The target was the ATP synthase F1 complex delta/epsilon subunit N-terminal domain-containing protein of Candidatus Beckwithbacteria, or possibly one domain of it: MAEDKSKLHLIIVDPDKIIYEGDALRVFAPGKIAELALLPQHTPLYSELTAGTIKVEEVSGGNQEFKIDGGVAKIQNNELHILIGF

The starting design was a 78-residue minibinder: DKEKIKKLHKEVAKEMLKEVEKKNGKDISKTELLMILMKTLDRRGISMSKDKEFFSGFRPYFKKVYIKAKILALLKKQ

The site consisted mostly of strands. The binder's second helix lay against target Tyr46, Val72, Lys74 and Leu83, a binder loop crossed target Ile11, Val13 and Ile18, and the third helix met target Pro15, Asp16 and Phe86. All structures and binding effects here were model predictions, and experiments might show otherwise.

In the first design, the binder replacement p.Leu34Lys strengthened predicted binding. Leucine had rested against target Val72, Leu83, Ile84 and Gly85. Lysine kept these contacts and added a hydrogen bond to the Gly85 backbone, suggesting that the position suited a long carbon chain with a polar tip. This became the working design, the basis for further replacements and comparisons.

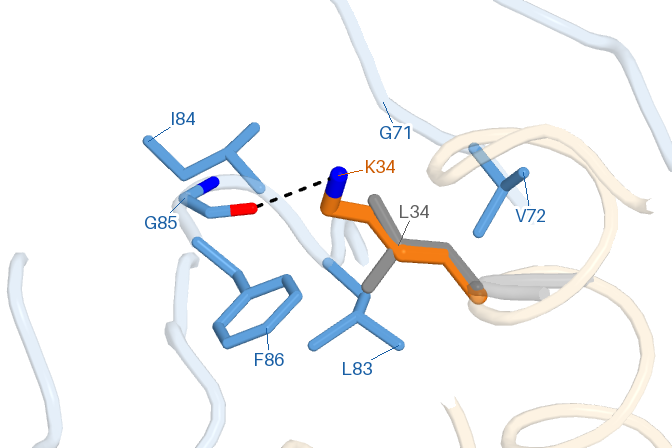
Binder p.Leu34Lys near target Val72, Leu83 and Gly85, with the old side chain gray, the new one orange and target residues blue. Throughout, dashed lines are the polar contacts of just the one model drawn; the text follows the consensus of the predictions, so the two can differ.

Introducing p.Met38Lys greatly decreased predicted affinity, and it was discarded. Methionine had lain among target Tyr46, Val72, Ala73 and Lys74. The variant could not be placed reliably on the target, so its contacts were unknown, but burying a positive charge beside Lys74 was a plausible cost.

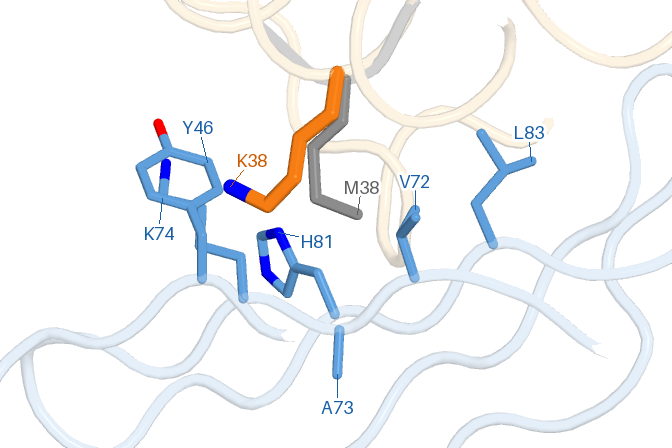
Binder p.Met38Lys, laid onto the earlier design's pose, near target Tyr46, Val72 and Lys74.

The replacement p.Phe55Asn was flagged for a possible large loss of affinity and was dropped. Asparagine preserved the backbone hydrogen bond with target Lys17 but lost the ring's contacts with target Val13, Pro15 and Ile18. A small amide probably covered this nonpolar patch poorly.

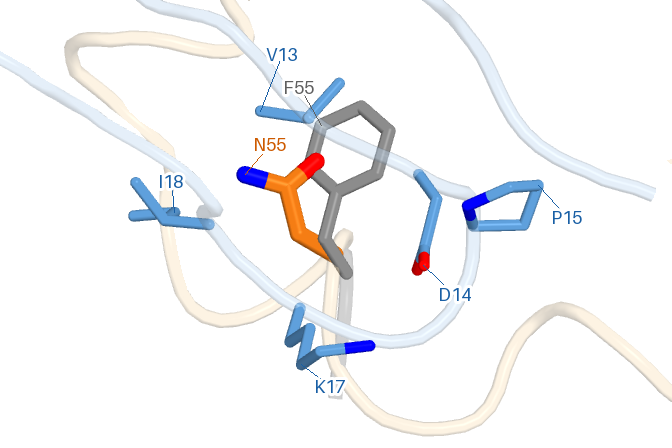
Binder p.Phe55Asn near target Val13, Pro15, Lys17 and Ile18.

The replacement p.Phe62Leu strengthened modelled binding and joined the working design. In the third helix, leucine touched target Pro15 and Phe86, just as phenylalanine had. Meanwhile, binder Lys34 moved its hydrogen bond from the backbone of target Gly85 to that of Phe86. The smaller hydrophobic side chain may have let the surfaces settle together, although the contacts did not establish this.

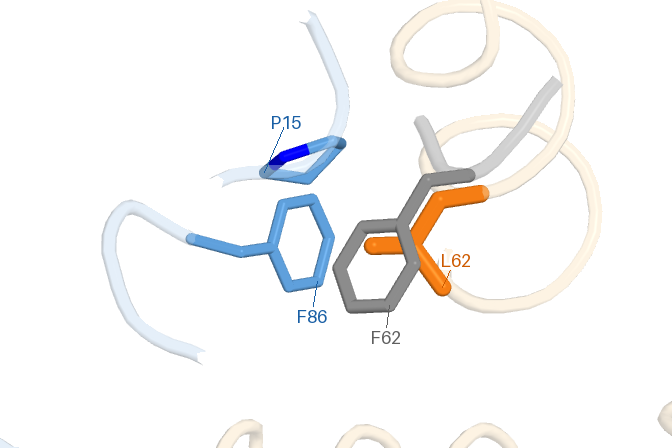
Binder p.Phe62Leu beside target Pro15 and Phe86.

Introducing p.Met35Ile and p.Lys39Val together decreased computed affinity, and neither was kept. Valine still touched target Tyr46, as lysine had. Isoleucine retained target Val72 but lost methionine's contacts with target Tyr46 and Ser47. Shorter reach was a possible cause, though this design could not separate the two replacements.

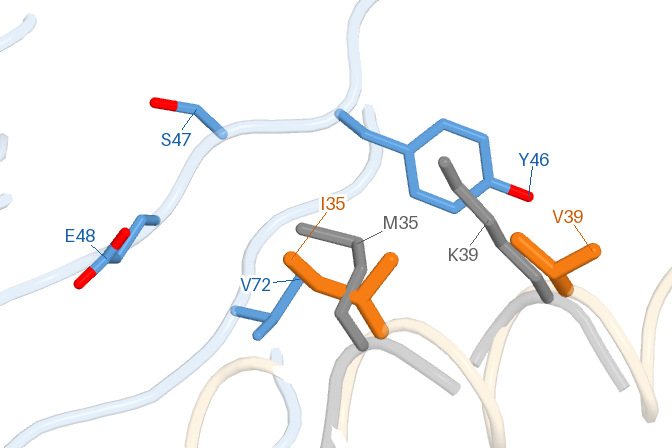
Binder p.Met35Ile and p.Lys39Val near target Tyr46, Ser47 and Val72.

For p.Lys63Asn, the forecast was little or no change in affinity. Both side chains only grazed target Phe86, so length and charge at this point on the third helix apparently mattered little. The working design kept lysine.

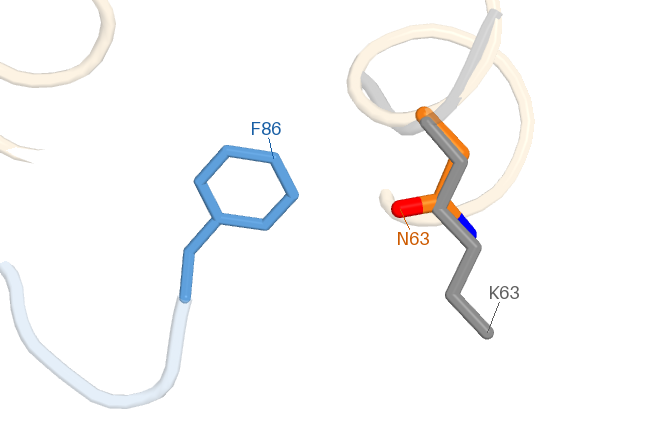
Binder p.Lys63Asn near target Phe86.

Together, p.Thr31Ala and p.Phe55Val weakened predicted binding and were set aside. Alanine maintained threonine's contact with target Glu48. Valine touched target Val13 and Lys17, but the contact with Ile18 and the backbone hydrogen bond to Lys17 were gone. This was consistent with a need for the larger phenylalanine, although the replacement at position 31 may have contributed.

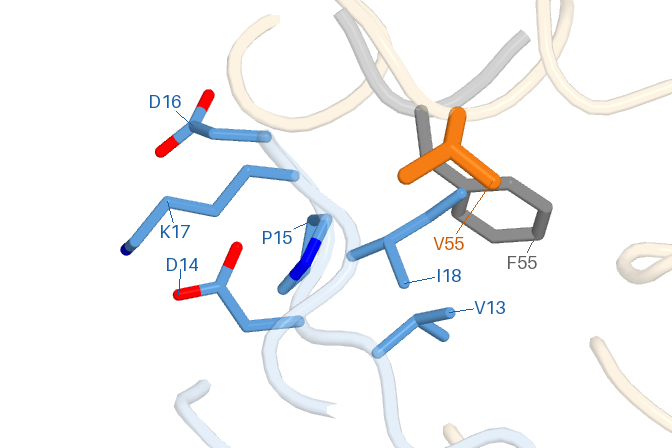
Binder p.Phe55Val near target Val13, Lys17 and Ile18.

Introducing p.Met38Phe with p.Lys52Gln sharply decreased predicted affinity, and both were discarded. Phenylalanine kept methionine's neighbors and also reached target His81. Glutamine stayed against target Ile18 but reduced the salt bridge with target Glu21 to a hydrogen bond. A rigid ring fitting poorly, the lost charge pair, or both could have been responsible.

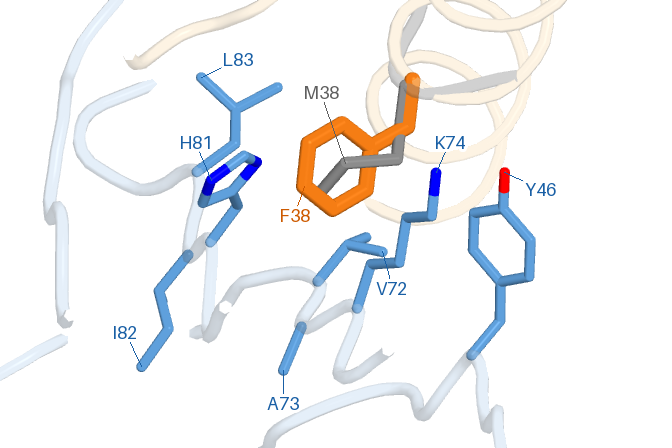
Binder p.Met38Phe near target Tyr46, Val72, Lys74 and His81.

The pair p.Leu33Arg and p.Leu62Ala was flagged for a possible large affinity loss and went no further. Leu33 had scarcely reached target Phe86, whereas arginine lay against it and hydrogen-bonded to its backbone. Alanine at position 62 kept Phe86 but lost target Pro15, and binder Lys34 lost target Leu83. Alanine may have been too small, but neither replacement was tested alone.

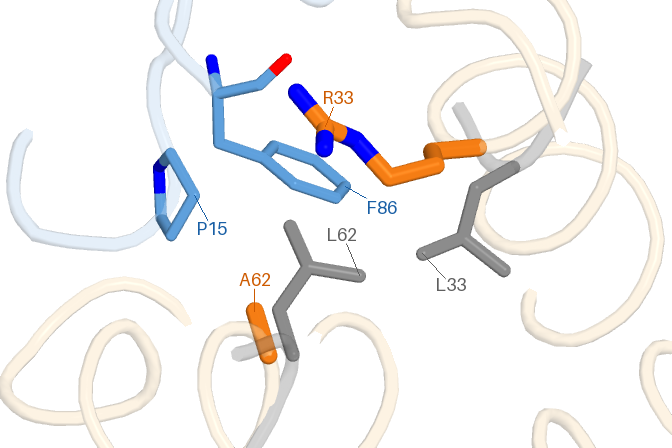
Binder p.Leu33Arg and p.Leu62Ala near target Pro15 and Phe86.

The replacement p.Gly57Tyr left modelled binding essentially unchanged and was not adopted. Glycine had only brushed target Pro15 and Asp16. Tyrosine hydrogen-bonded to Asp16 through its backbone, as did binder Phe58, but the ring found no partner, which could explain why the added bulk achieved so little.

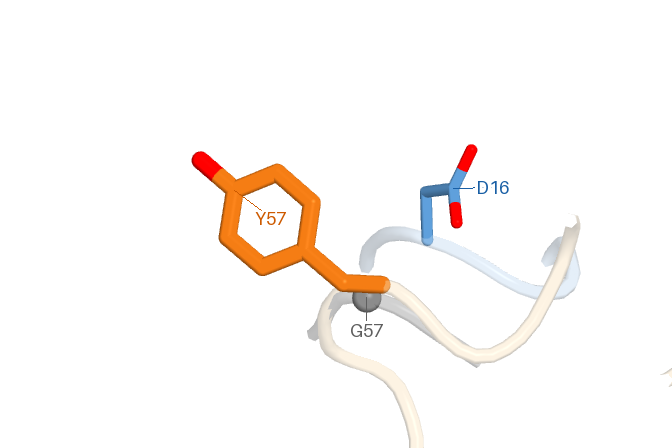
Binder p.Gly57Tyr beside target Asp16.

Introducing p.Ser49Tyr decreased computed affinity, so serine stayed. It had made only slight contact with the target from the loop, whereas tyrosine pressed against target His9, Ile11 and Glu21. Binder Met38 also lost target Ala73. The contacts did not clearly explain the decline, though a bulky ring may have suited this partly polar surface poorly.

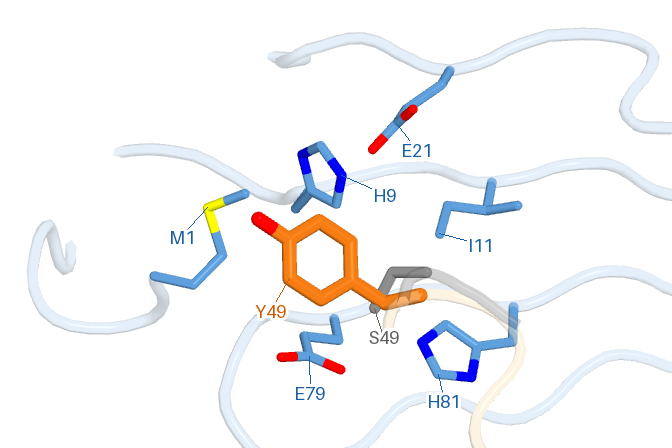
Binder p.Ser49Tyr near target His9, Ile11 and Glu21.

For p.Thr31Lys with p.Ser49His, a large loss of affinity was forecast, and both were dropped. Lysine touched target Glu48, as threonine had, without forming a salt bridge. Histidine, like serine, only skimmed the target strands. The binder's Arg59 exchanged a backbone hydrogen bond to target Asp16 for one with Pro15, but such small shifts left the result unexplained.

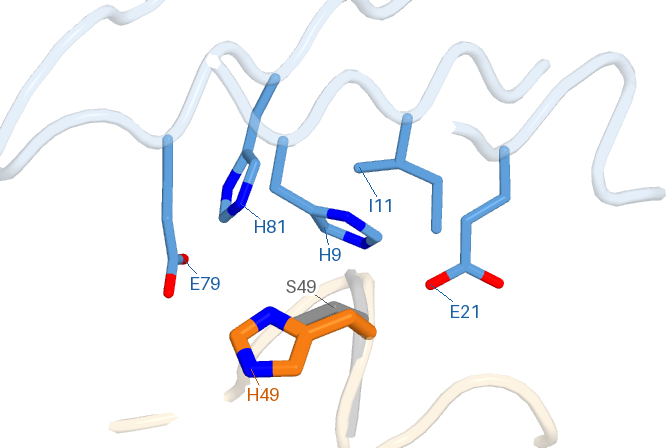
Binder p.Ser49His near target His9, Ile11, Glu21, Glu79 and His81.

On its own, p.Met35Ile greatly weakened predicted binding and was discarded. Isoleucine again held target Val72 while losing target Tyr46 and Ser47. This supported the inference that methionine's long, unbranched chain spanned a gap that isoleucine could not. Why the earlier pairing with p.Lys39Val had fared less badly was unclear.

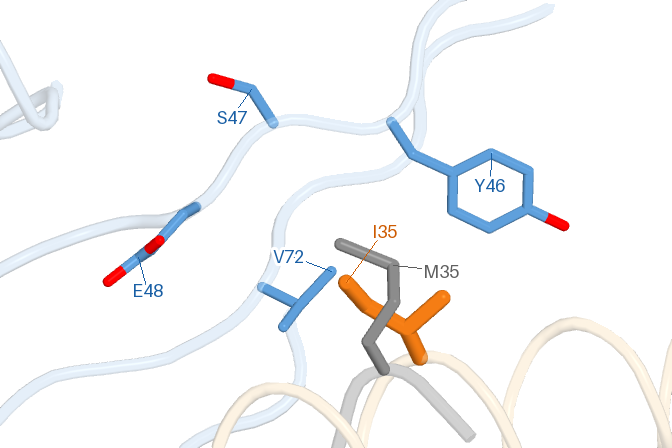
Binder p.Met35Ile near target Tyr46, Ser47 and Val72.

Introducing p.Ser47Asn and p.Met48Pro increased predicted affinity, and both entered the working design. Binder Ser47 had hardly touched target His81, while asparagine formed a hydrogen bond with target Glu79. Proline kept target Ile11 and His81 but gave up methionine's contacts with target Val13, Ile82 and Leu83. The new bond or a stiffer loop may have outweighed that loss, but credit could go only to the pair.

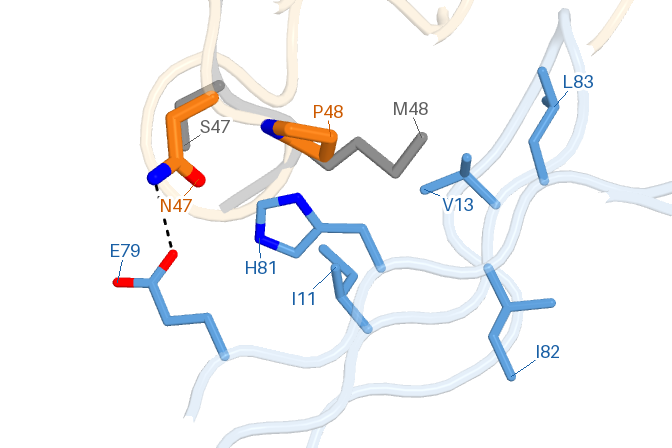
Binder p.Ser47Asn and p.Met48Pro near target Ile11, Glu79 and His81.

The replacement p.Asp42Asn was flagged as probably neutral for affinity and was not retained. From the second helix, aspartate had formed a hydrogen bond with target Tyr46 and a salt bridge with target Lys74. Asparagine hydrogen-bonded to both, suggesting that a polar group could serve here without a charge.

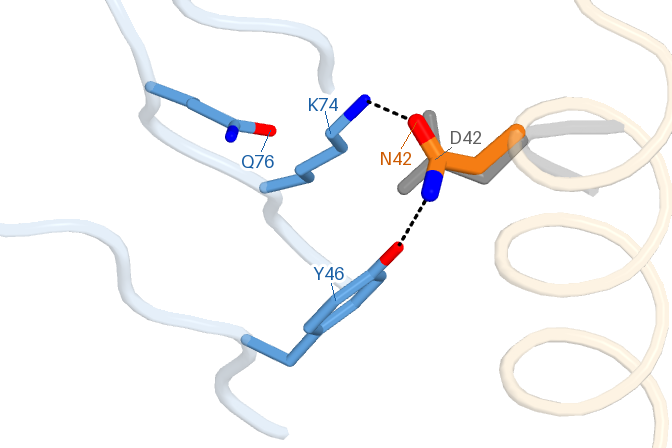
Binder p.Asp42Asn beside target Tyr46 and Lys74.

The replacement p.Arg59Lys left computed binding about the same, and arginine remained. Lysine lost the salt bridges with target Asp14 and Asp16 and the hydrogen bond to the target Gly85 backbone. It still lay against Pro15 and Asp16 and bonded to Asp16 through its own backbone. The salt bridges may have contributed little, as often happens where water competes for charged groups.

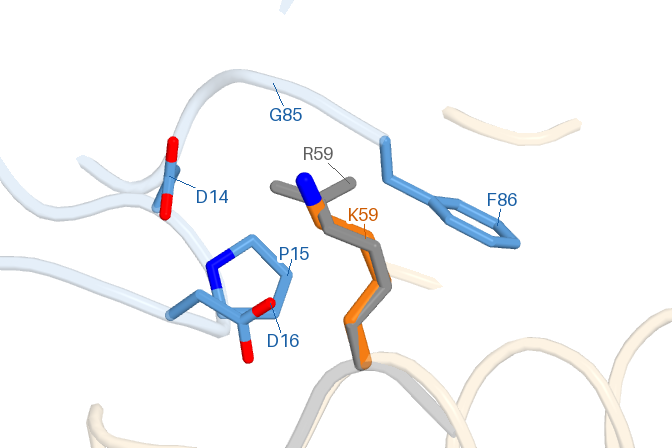
Binder p.Arg59Lys near target Asp14, Pro15, Asp16 and Gly85.

Introducing p.Phe55Tyr decreased predicted affinity, so phenylalanine was kept. Tyrosine preserved the contacts with target Val13 and Ile18 and the backbone bond with Lys17. Elsewhere, however, binder Asn47 and Gly57 lost their hydrogen bonds to target Glu79 and Asp16, respectively. The added hydroxyl found no partner on the target and may have displaced the loop.

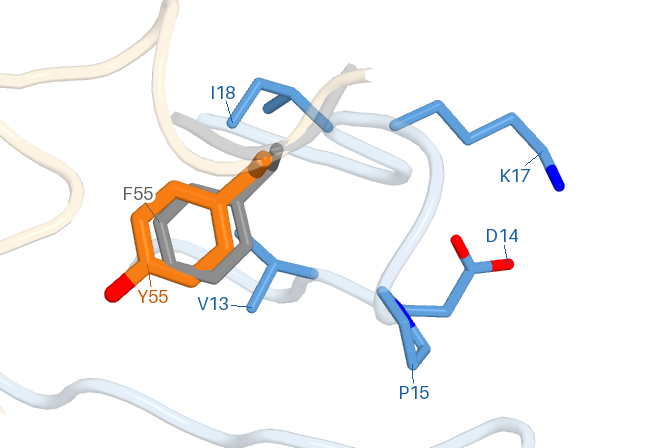
Binder p.Phe55Tyr near target Val13, Lys17 and Ile18.

The best design overall carried p.Leu34Lys, p.Ser47Asn, p.Met48Pro and p.Phe62Leu. It was predicted to bind far better than the starting design, with a confidently modelled interface.

Its sequence was: DKEKIKKLHKEVAKEMLKEVEKKNGKDISKTELKMILMKTLDRRGINPSKDKEFFSGFRPYLKKVYIKAKILALLKKQ

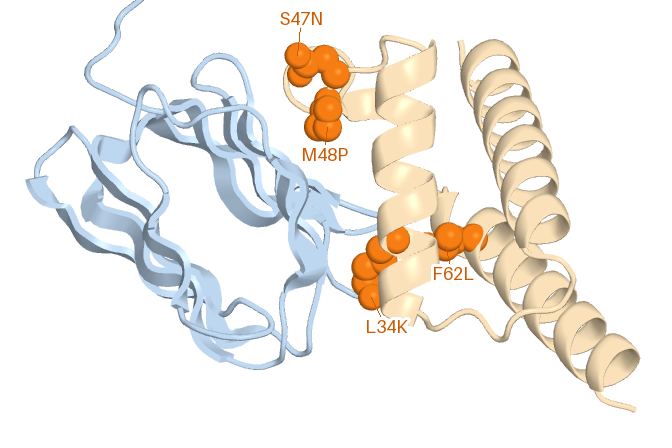
The whole final complex, with the target pale blue, the binder pale orange and side chains differing from the start as orange spheres.

On the binder's second helix, the predictions favored flexible, nonpolar methionines at positions 35 and 38, against target Tyr46 and Val72. They also favored lysine at 34, which crossed nonpolar surface to reach the target's terminal backbone. In the binder's loop, they favored asparagine at 47 paired with proline at 48, and phenylalanine at 55 over target Val13 and Ile18. On the third helix, they preferred leucine at 62, against target Pro15 and Phe86. Binder positions 42 and 59 tolerated similar polar side chains, and positions 57 and 63 accepted the larger changes tried.

The predictions argued against positive charge at binder position 38, isoleucine at 35, a smaller or more polar residue at 55, and a bulky ring at 49. Phenylalanine at 38, alanine at 62 and loss of the Lys52 salt bridge were also suspect, though each was seen only alongside another replacement. Overall, the predictions favored side chains matched to their patch of the target in reach and polarity, and extra contacts alone did not ensure a gain.